The nanobody covered a patch of 5-hydroxyisourate hydrolase formed by β-strands and their adjoining loops, where aliphatic side chains and a tyrosine lay among charged and polar residues. All complexes were predicted, and every effect on binding was computed from those models rather than measured.

Target sequence: MGRLTTHVLDTANGCPAAGMQLRLYRHAEALELLISTETNADGRVDQLLLSDDTFVAGRYQLHFDVAAYFRARGHALAEPAFLDVVTLAFGLADEPHYHVPLLVSPWSYSTYRGS

Starting nanobody sequence: EVQLVESGGGLVQPGGSLRLSCAASGFKFALRFMSWVRQAPGKGLEWIGRIEVQGNTAYNPSLKSLVTISRDNSKNTLYLQMNSLRAEDTATYYCARERRKVTGDPGTIRSTIDYWGQGTTVTVSS

This is the structural model for those sequences.
């Protein structure tokens, strides 16, 4: 009955973050990998992260390979990079749609529950 | 109760093709990584490949030219297509449910099989 979606915006370059690798984990006693994918040209994913039959309430994490993305765009990042893999930990309950976006630059990020 | 039931095994001539099926029940099939494993007589287990939730596949490099894994989530069914079969492909073929977990820090992905089917026997003989 529910859906999980994301959208990655590159605030350093003012564009969607295309080609960023990301992973969805279910967080029980350990992190269990559910999906490994990448953002498309619009900074979204082609298939919903969770939908109807795959939607299960619980704790989750999204991991975004931010440093790799910015290096691929030609940014000169420190070693190690200040933001490397950005991790968002969140809960899914009984709402029909959870949108978990990432606004990110090499120096900062934010998320919120969208619609 | 979780069940994985393989079918489609049998006798086939060298050079032939065969499609194995695995009917799954008792869990959310669409949310799980699935794999095929085989065991030739007198040999150890040999991993064939896996199919992920969104349909991406990974294969044993030595077998990837011979096999194709697919899934039909509407039928809760996993498939293994095998082509150009050889006598050395004689084995029992198992459907398996795979779990990939992060272990350690900074986190290494570890695959485990948490349920196995009963297997279906394929014999390749002239």
């Amino acid at each position: 009955m529910g859906r999980l979606t994301t959208h990655v915006l590159d605030t350093a370059n003012g564009c969607p973050a295309a080609g960023m690798q990301l992973r969805l984990y279910r967080h029980a006693e350990a992190l269990e990998l559910l999906i490994s994918t990448e953002t498309n040209a619009d900074g979204r994913v082609d298939q919903l992260l969770l939908s109807d039959d795959t939607f299960v309430a619980g704790r989750y994490q999204l991991h975004f390979d931010v440093a790799a993305y910015f290096r691929a765009r030609g940014h000169a990042l420190a070693e190690p990079a200040f933001l490397d893999v950005v991790t968002l930990a969140f809960g899914l309950a009984d709402e029909p749609h959870y949108h978990v976006p990432l606004l990110v630059s090499p120096w900062s990020y934010s998320t919120y529950r969208g619609s | 109760e979780v069940q994985l039931v393989e079918s489609g095994g049998g006798l086939v001539q060298p050079g032939g093709s065969l499609r194995l099926s695995c009917a799954a029940s008792g869990f959310k099939f669409a949310l799980r990584f699935m794999s095929w494993v085989r065991q030739a007589p007198g040999k150890g287990l040999e991993w064939i490949g896996r199919i992920e939730v969104q349909g991406n596949t990974a294969y044993n490099p030595s077998l990837k030219s011979l096999v194709t894994i697919s899934r039909d989530n509407s039928k809760n069914t996993l498939y293994l297509q095998m082509n150009s079969l050889r006598a050395e492909d004689t084995a029992t073929y198992y459907c398996a449910r795979e779990r990939r977990k992060v272990t350690g820090d900074p986190g290494t992905i570890r695959s485990t099989i948490d349920y196995w089917g009963q297997g279906t026997t394929v014999t390749v003989s002239s």

Residues were numbered sequentially along each chain, not by an antibody convention. Each candidate carried one swap and was compared with the parent sequence, the best design up to that point.

## Candidate 1: V53->Q

The CDR2 swap V53->Q underperformed in silico and was dropped. The valine had only grazed target L34, and the glutamine variant could not be placed on the target with confidence. A longer, polar side chain may have been ill suited to a spot beside a leucine.

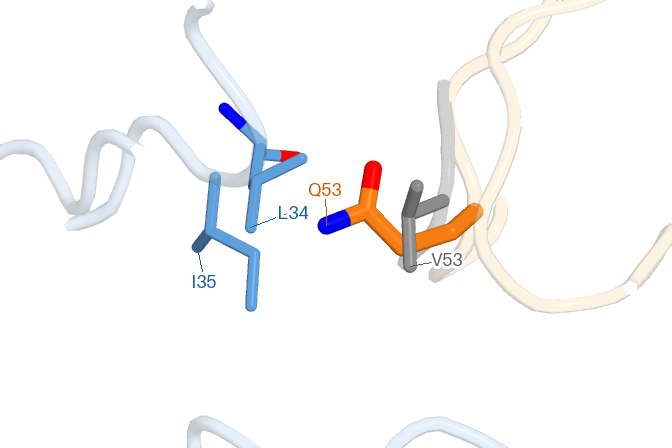
V53->Q overlaid on the parent's pose near target L34 and I35, with the old side chain gray, the new one orange and target residues blue. Throughout, dashed lines are the polar contacts of just the one model drawn; the text counts only contacts that most of the models share.

## Candidate 2: Q54->N

With Q54->N, also in CDR2, the nanobody was predicted to bind more weakly. Q54 had rested against target I35 and Q47, whereas the variant yielded no reliable pose. Asparagine offered the same amide on a chain one methylene shorter, suggesting that reach mattered. Glutamine was retained.

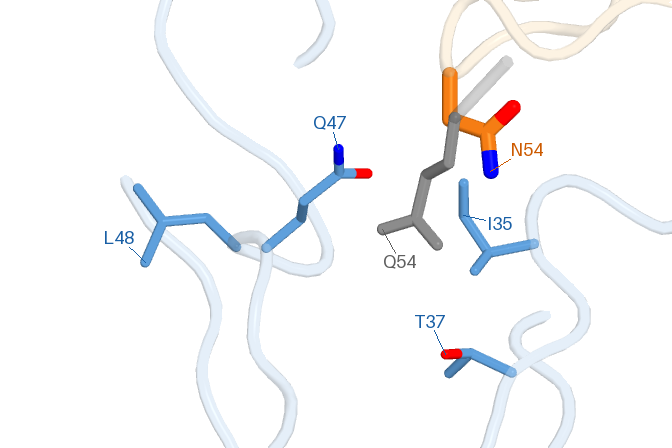
Q54->N with target I35, T37, Q47 and L48.

## Candidate 3: L31->Y

In CDR1, L31->Y was expected to reduce affinity and was not kept. The binder's leucine had lain against target L34 and T54. A rigid phenol ring may have been too bulky there, although the variant's placement was too uncertain to show this.

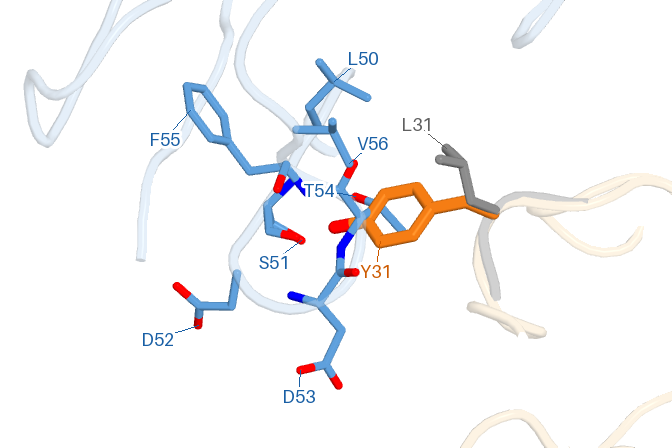
L31->Y overlaid on the parent's pose beside target residues L50 through V56.

## Candidate 4: N56->Y

The CDR2 swap N56->Y underperformed in silico, leaving the parent sequence unchanged. N56 had made no consistent contact with the target, and the tyrosine variant lacked a dependable pose, so the contacts offered no explanation.

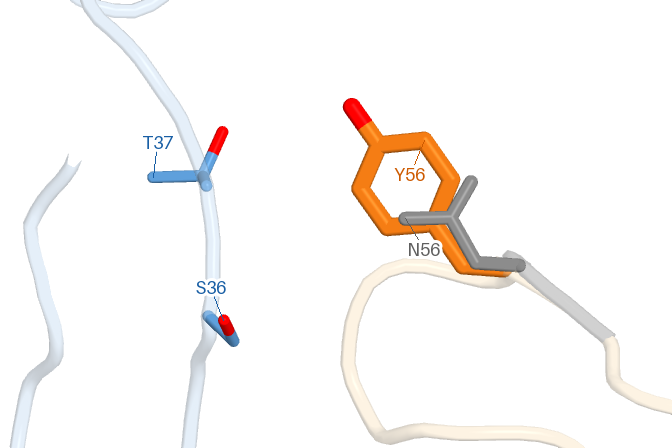
N56->Y with target S36 and T37.

## Candidate 5: I109->H

With I109->H in CDR3, the nanobody was predicted to bind far more tightly. Isoleucine had merely brushed target Y25, while histidine hydrogen-bonded to it and packed against both Y25 and L33 of the target. The flat, polar imidazole probably suited a tyrosine that presented both a ring and a hydroxyl. Elsewhere, binder A30 settled against target D53, and binder Q54 gained a hydrogen bond to the backbone of target L48. This candidate became the parent sequence.

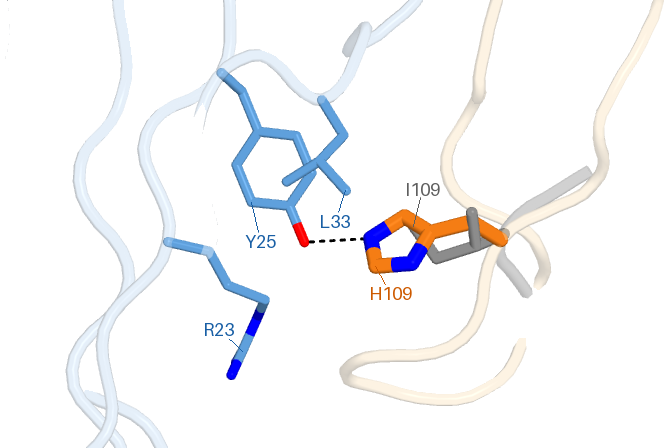
I109->H with target R23, Y25 and L33.

## Candidate 6: F33->I

The CDR1 swap F33->I was expected to reduce affinity and was discarded. Phenylalanine had covered target L33 and L34, but isoleucine scarcely reached the former, and binder A30 lost its contact with target D53. The broad ring apparently spanned the two leucines better than a branched chain could.

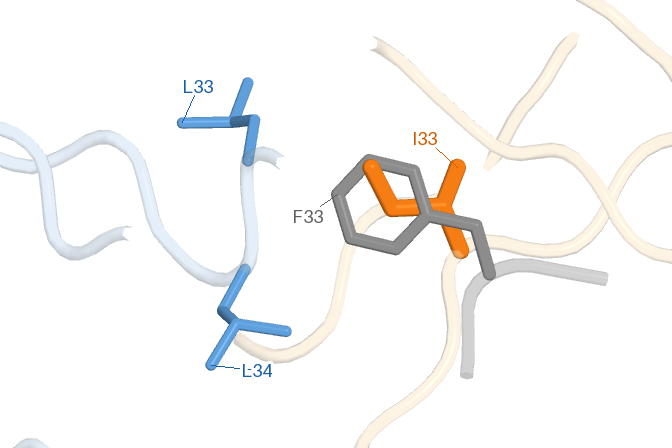
F33->I with target L33 and L34.

## Candidate 7: V102->L

In CDR3, V102->L outperformed the parent sequence in silico and was carried forward. Both residues packed against target Y25 and L31 and shared a backbone-to-backbone hydrogen bond with the latter. Since the partners were unchanged, leucine's extra carbon may simply have filled this hydrophobic site more completely.

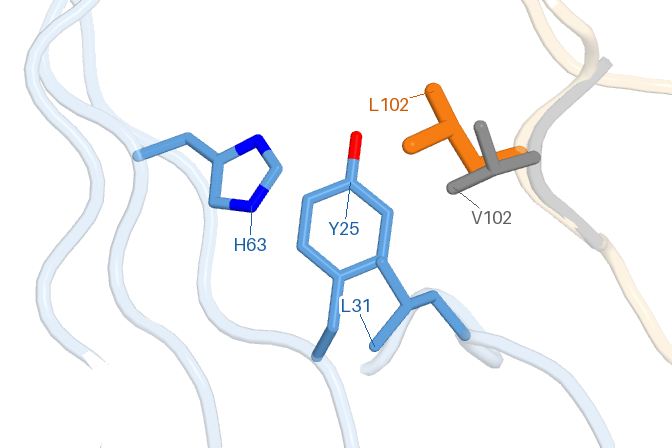
V102->L with target Y25, L31 and H63.

## Candidate 8: G107->L

The candidate bearing G107->L in CDR3 was predicted to bind more weakly. Glycine had lightly touched target R23 and Y25. Leucine made only glancing contact with target R23 and D65, while binder P106 came away from target V85. The added side chain may have disturbed a loop shape that relied on glycine's flexibility, and glycine stayed.

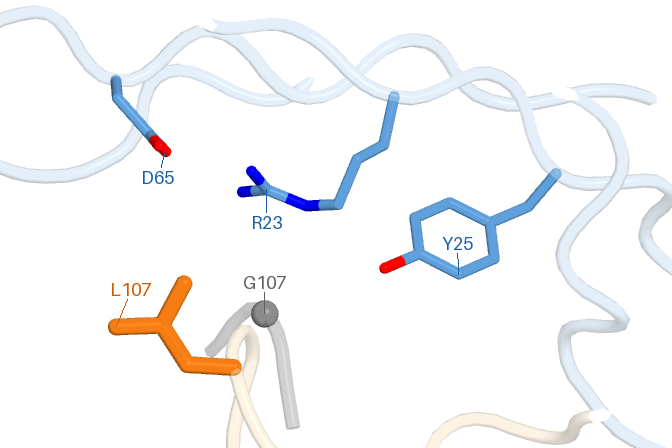
G107->L with target R23, Y25 and D65.

## Candidate 9: L102->D

The CDR3 swap L102->D underperformed in silico and was set aside. Aspartate preserved the packing against target Y25 and L31, along with the main-chain hydrogen bond. The likely cost was that of stripping water from a carboxylate beside largely nonpolar side chains, a penalty that neither valine nor leucine had to pay.

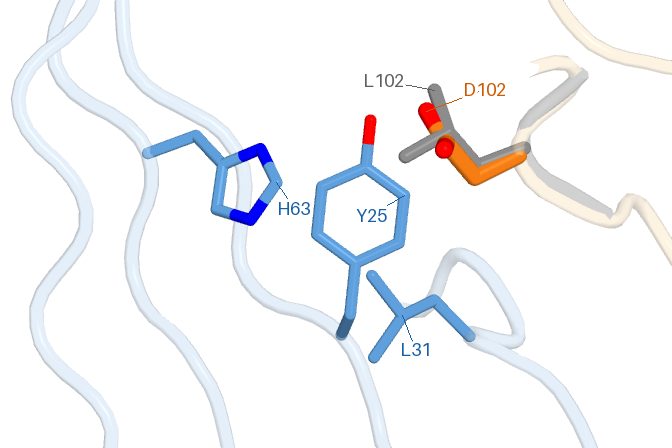
L102->D with target Y25, L31 and H63.

## Candidate 10: F33->Y

In CDR1, F33->Y was expected to reduce affinity sharply, and phenylalanine was kept. The original ring had lain on target L33 and L34, yet adding a hydroxyl left no trustworthy model of the complex. The site perhaps offered that group neither room nor a hydrogen-bonding partner.

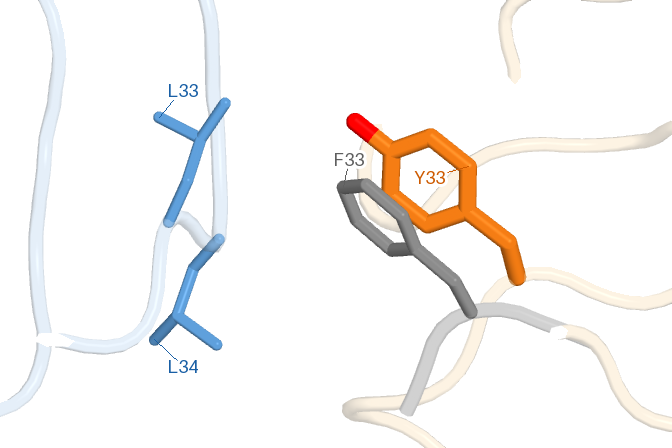
F33->Y with target L33 and L34.

## Candidate 11: H109->L

Weaker binding was predicted for H109->L in CDR3, which was not adopted. Leucine still met target L33 but gave up both the hydrogen bond and the packing with target Y25. Binder K101 gained contact with target E32, while binder P106 lost target V85. As with the original isoleucine, an aliphatic chain seemed a poor partner for the tyrosine from this position.

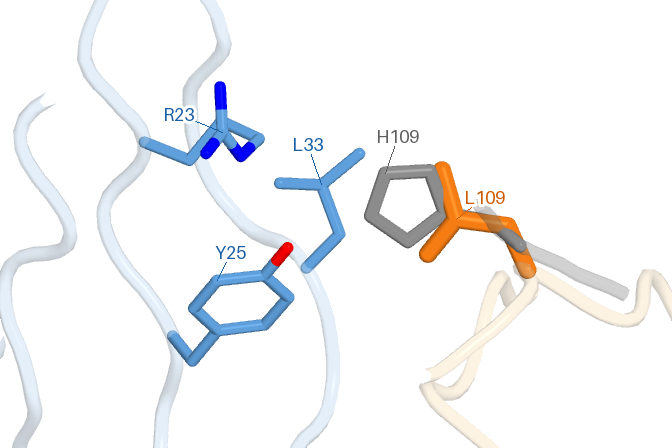
H109->L with target R23, Y25 and L33.

## Candidate 12: G107->I

The CDR3 swap G107->I underperformed in silico and was dropped. Of glycine's faint contacts with target R23 and Y25, isoleucine kept only the first, and binder P106 again parted from target V85. The parallel with leucine suggested that the loop accommodated bulk poorly here.

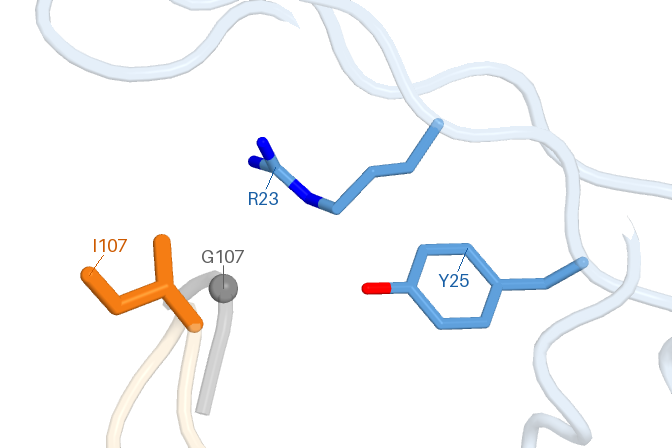
G107->I with target R23 and Y25.

## Candidate 13: H109->D

With H109->D in CDR3, the nanobody was predicted to bind more weakly, so histidine remained. Aspartate kept the hydrogen bond to target Y25 and the packing against target Y25 and L33. Elsewhere, binder L31 met target R26, binder V53 met target L34, and binder N73 hydrogen-bonded to target D53, but binder F33 lost target L33. That loss, or the cost of partly burying a charge, may have outweighed the new contacts.

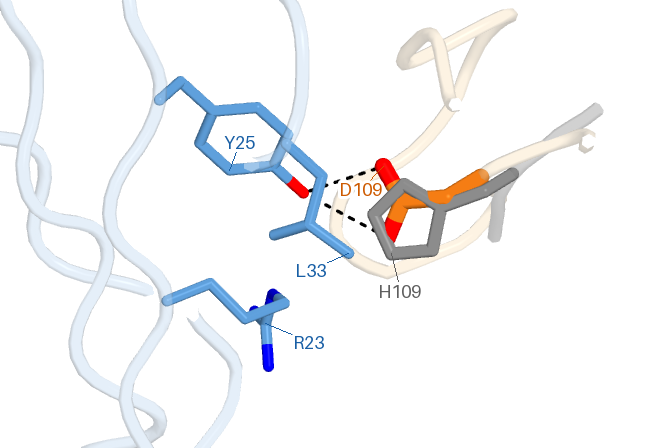
H109->D with target R23, Y25 and L33.

## Candidate 14: P106->A

In CDR3, P106->A left predicted affinity essentially unchanged, and the parent sequence stood. Proline had rested on target V85, whereas alanine made no persistent contact. That interaction therefore appeared dispensable, and its loss alone was unlikely to explain the results at binder position 107.

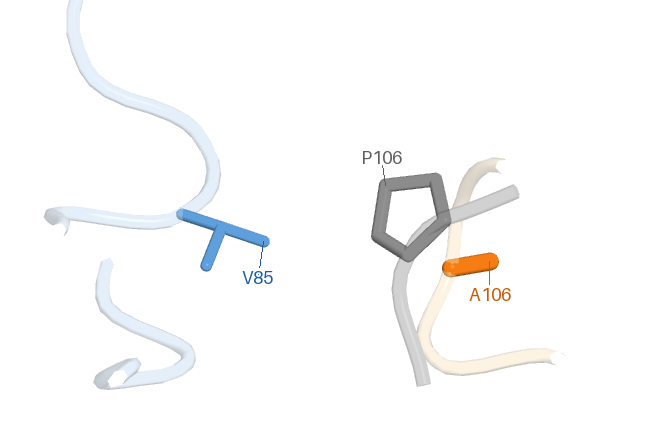
P106->A with target V85.

## Candidate 15: R99->V

The CDR3 swap R99->V was expected to enhance affinity and entered the parent sequence. Arginine had both packed against target E32 and formed a salt bridge with it. Valine retained only the packing, and binder K101 gained contact with target A30. The salt bridge may have returned too little to offset desolvating and immobilizing a long, charged side chain.

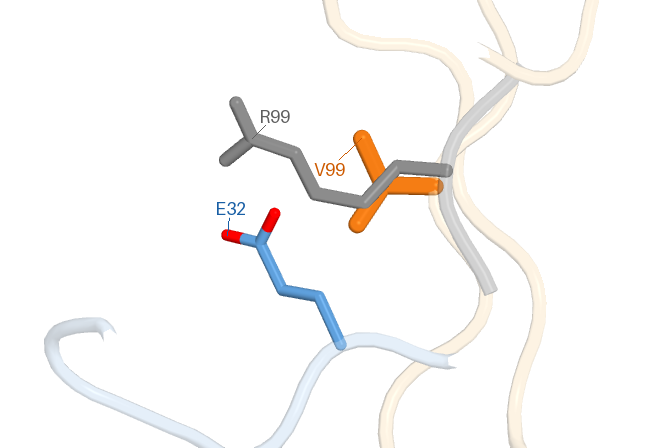
R99->V with target E32.

## Candidate 16: F33->V

In CDR1, F33->V underperformed by a wide margin in silico and was discarded. Where phenylalanine had engaged target L33 and L34, valine only skimmed the former. Binder R100 gained packing against target L33, but the salt bridge between binder R32 and target E32 disappeared. Like isoleucine, valine was probably too small to replace the ring.

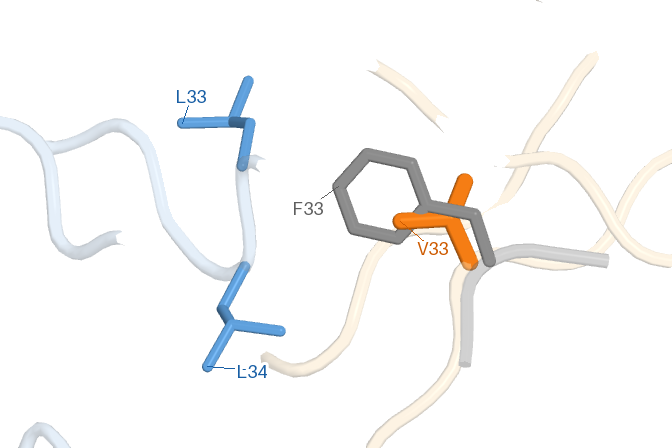
F33->V with target L33 and L34.

## Candidate 17: H109->Y

The candidate with H109->Y in CDR3 was predicted to bind more weakly and was not retained. Tyrosine reproduced histidine's hydrogen bond to target Y25 and its packing against target Y25 and L33, so the contacts did not account for the difference. The larger ring may have fitted less comfortably.

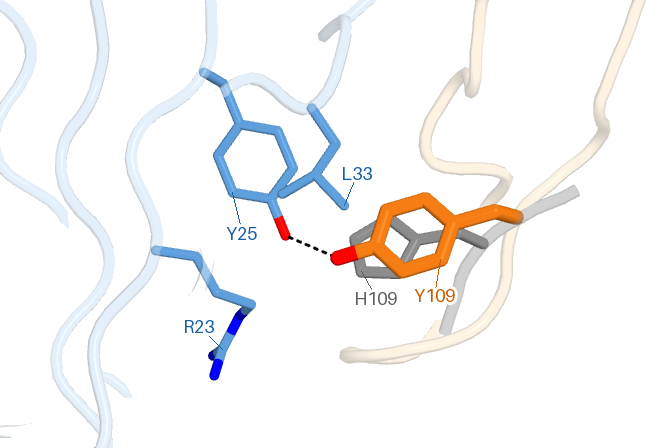
H109->Y with target R23, Y25 and L33.

## The resulting design and the target's preferences

The best design combined I109->H, V102->L and R99->V. It was predicted to bind far more tightly than the starting nanobody, and its interface was modelled with confidence.

Final nanobody sequence: EVQLVESGGGLVQPGGSLRLSCAASGFKFALRFMSWVRQAPGKGLEWIGRIEVQGNTAYNPSLKSLVTISRDNSKNTLYLQMNSLRAEDTATYYCAREVRKLTGDPGTHRSTIDYWGQGTTVTVSS

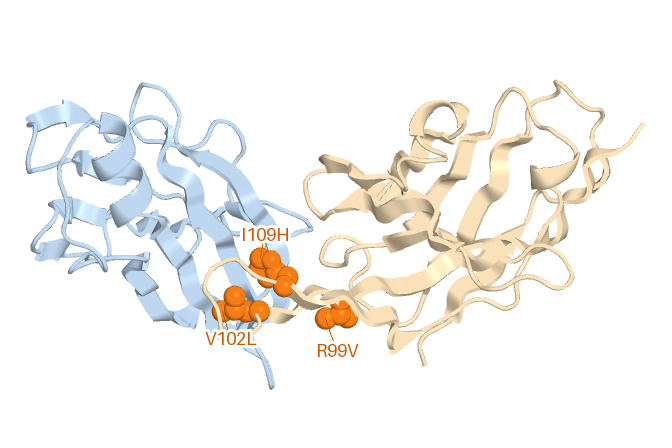
The final complex, with the target pale blue, the binder pale orange and the side chains that differ from the start as orange spheres.

The predictions favored a binder that followed the target strand from L31 to L34 and covered target Y25. In CDR3, the backbones of R100 and L102 hydrogen-bonded to those of target L33 and L31, respectively. Binder position 102 preferred hydrophobic leucine to the smaller valine or to aspartate, and position 109 did best with histidine, a compact ring able both to pack and to hydrogen-bond. At binder position 99, valine was preferred to arginine, while binder R32 supplied a salt bridge to target E32.

In the other binder loops, the models favored phenylalanine at 33 across the two target leucines, leucine at 31, valine at 53 and the full length of glutamine at 54. Proline at 106 could give way to alanine. The predictions argued against smaller or hydroxylated side chains at 33, aspartate at 102 or 109, bulky replacements for G107, and tyrosine at 31, 56 or 109.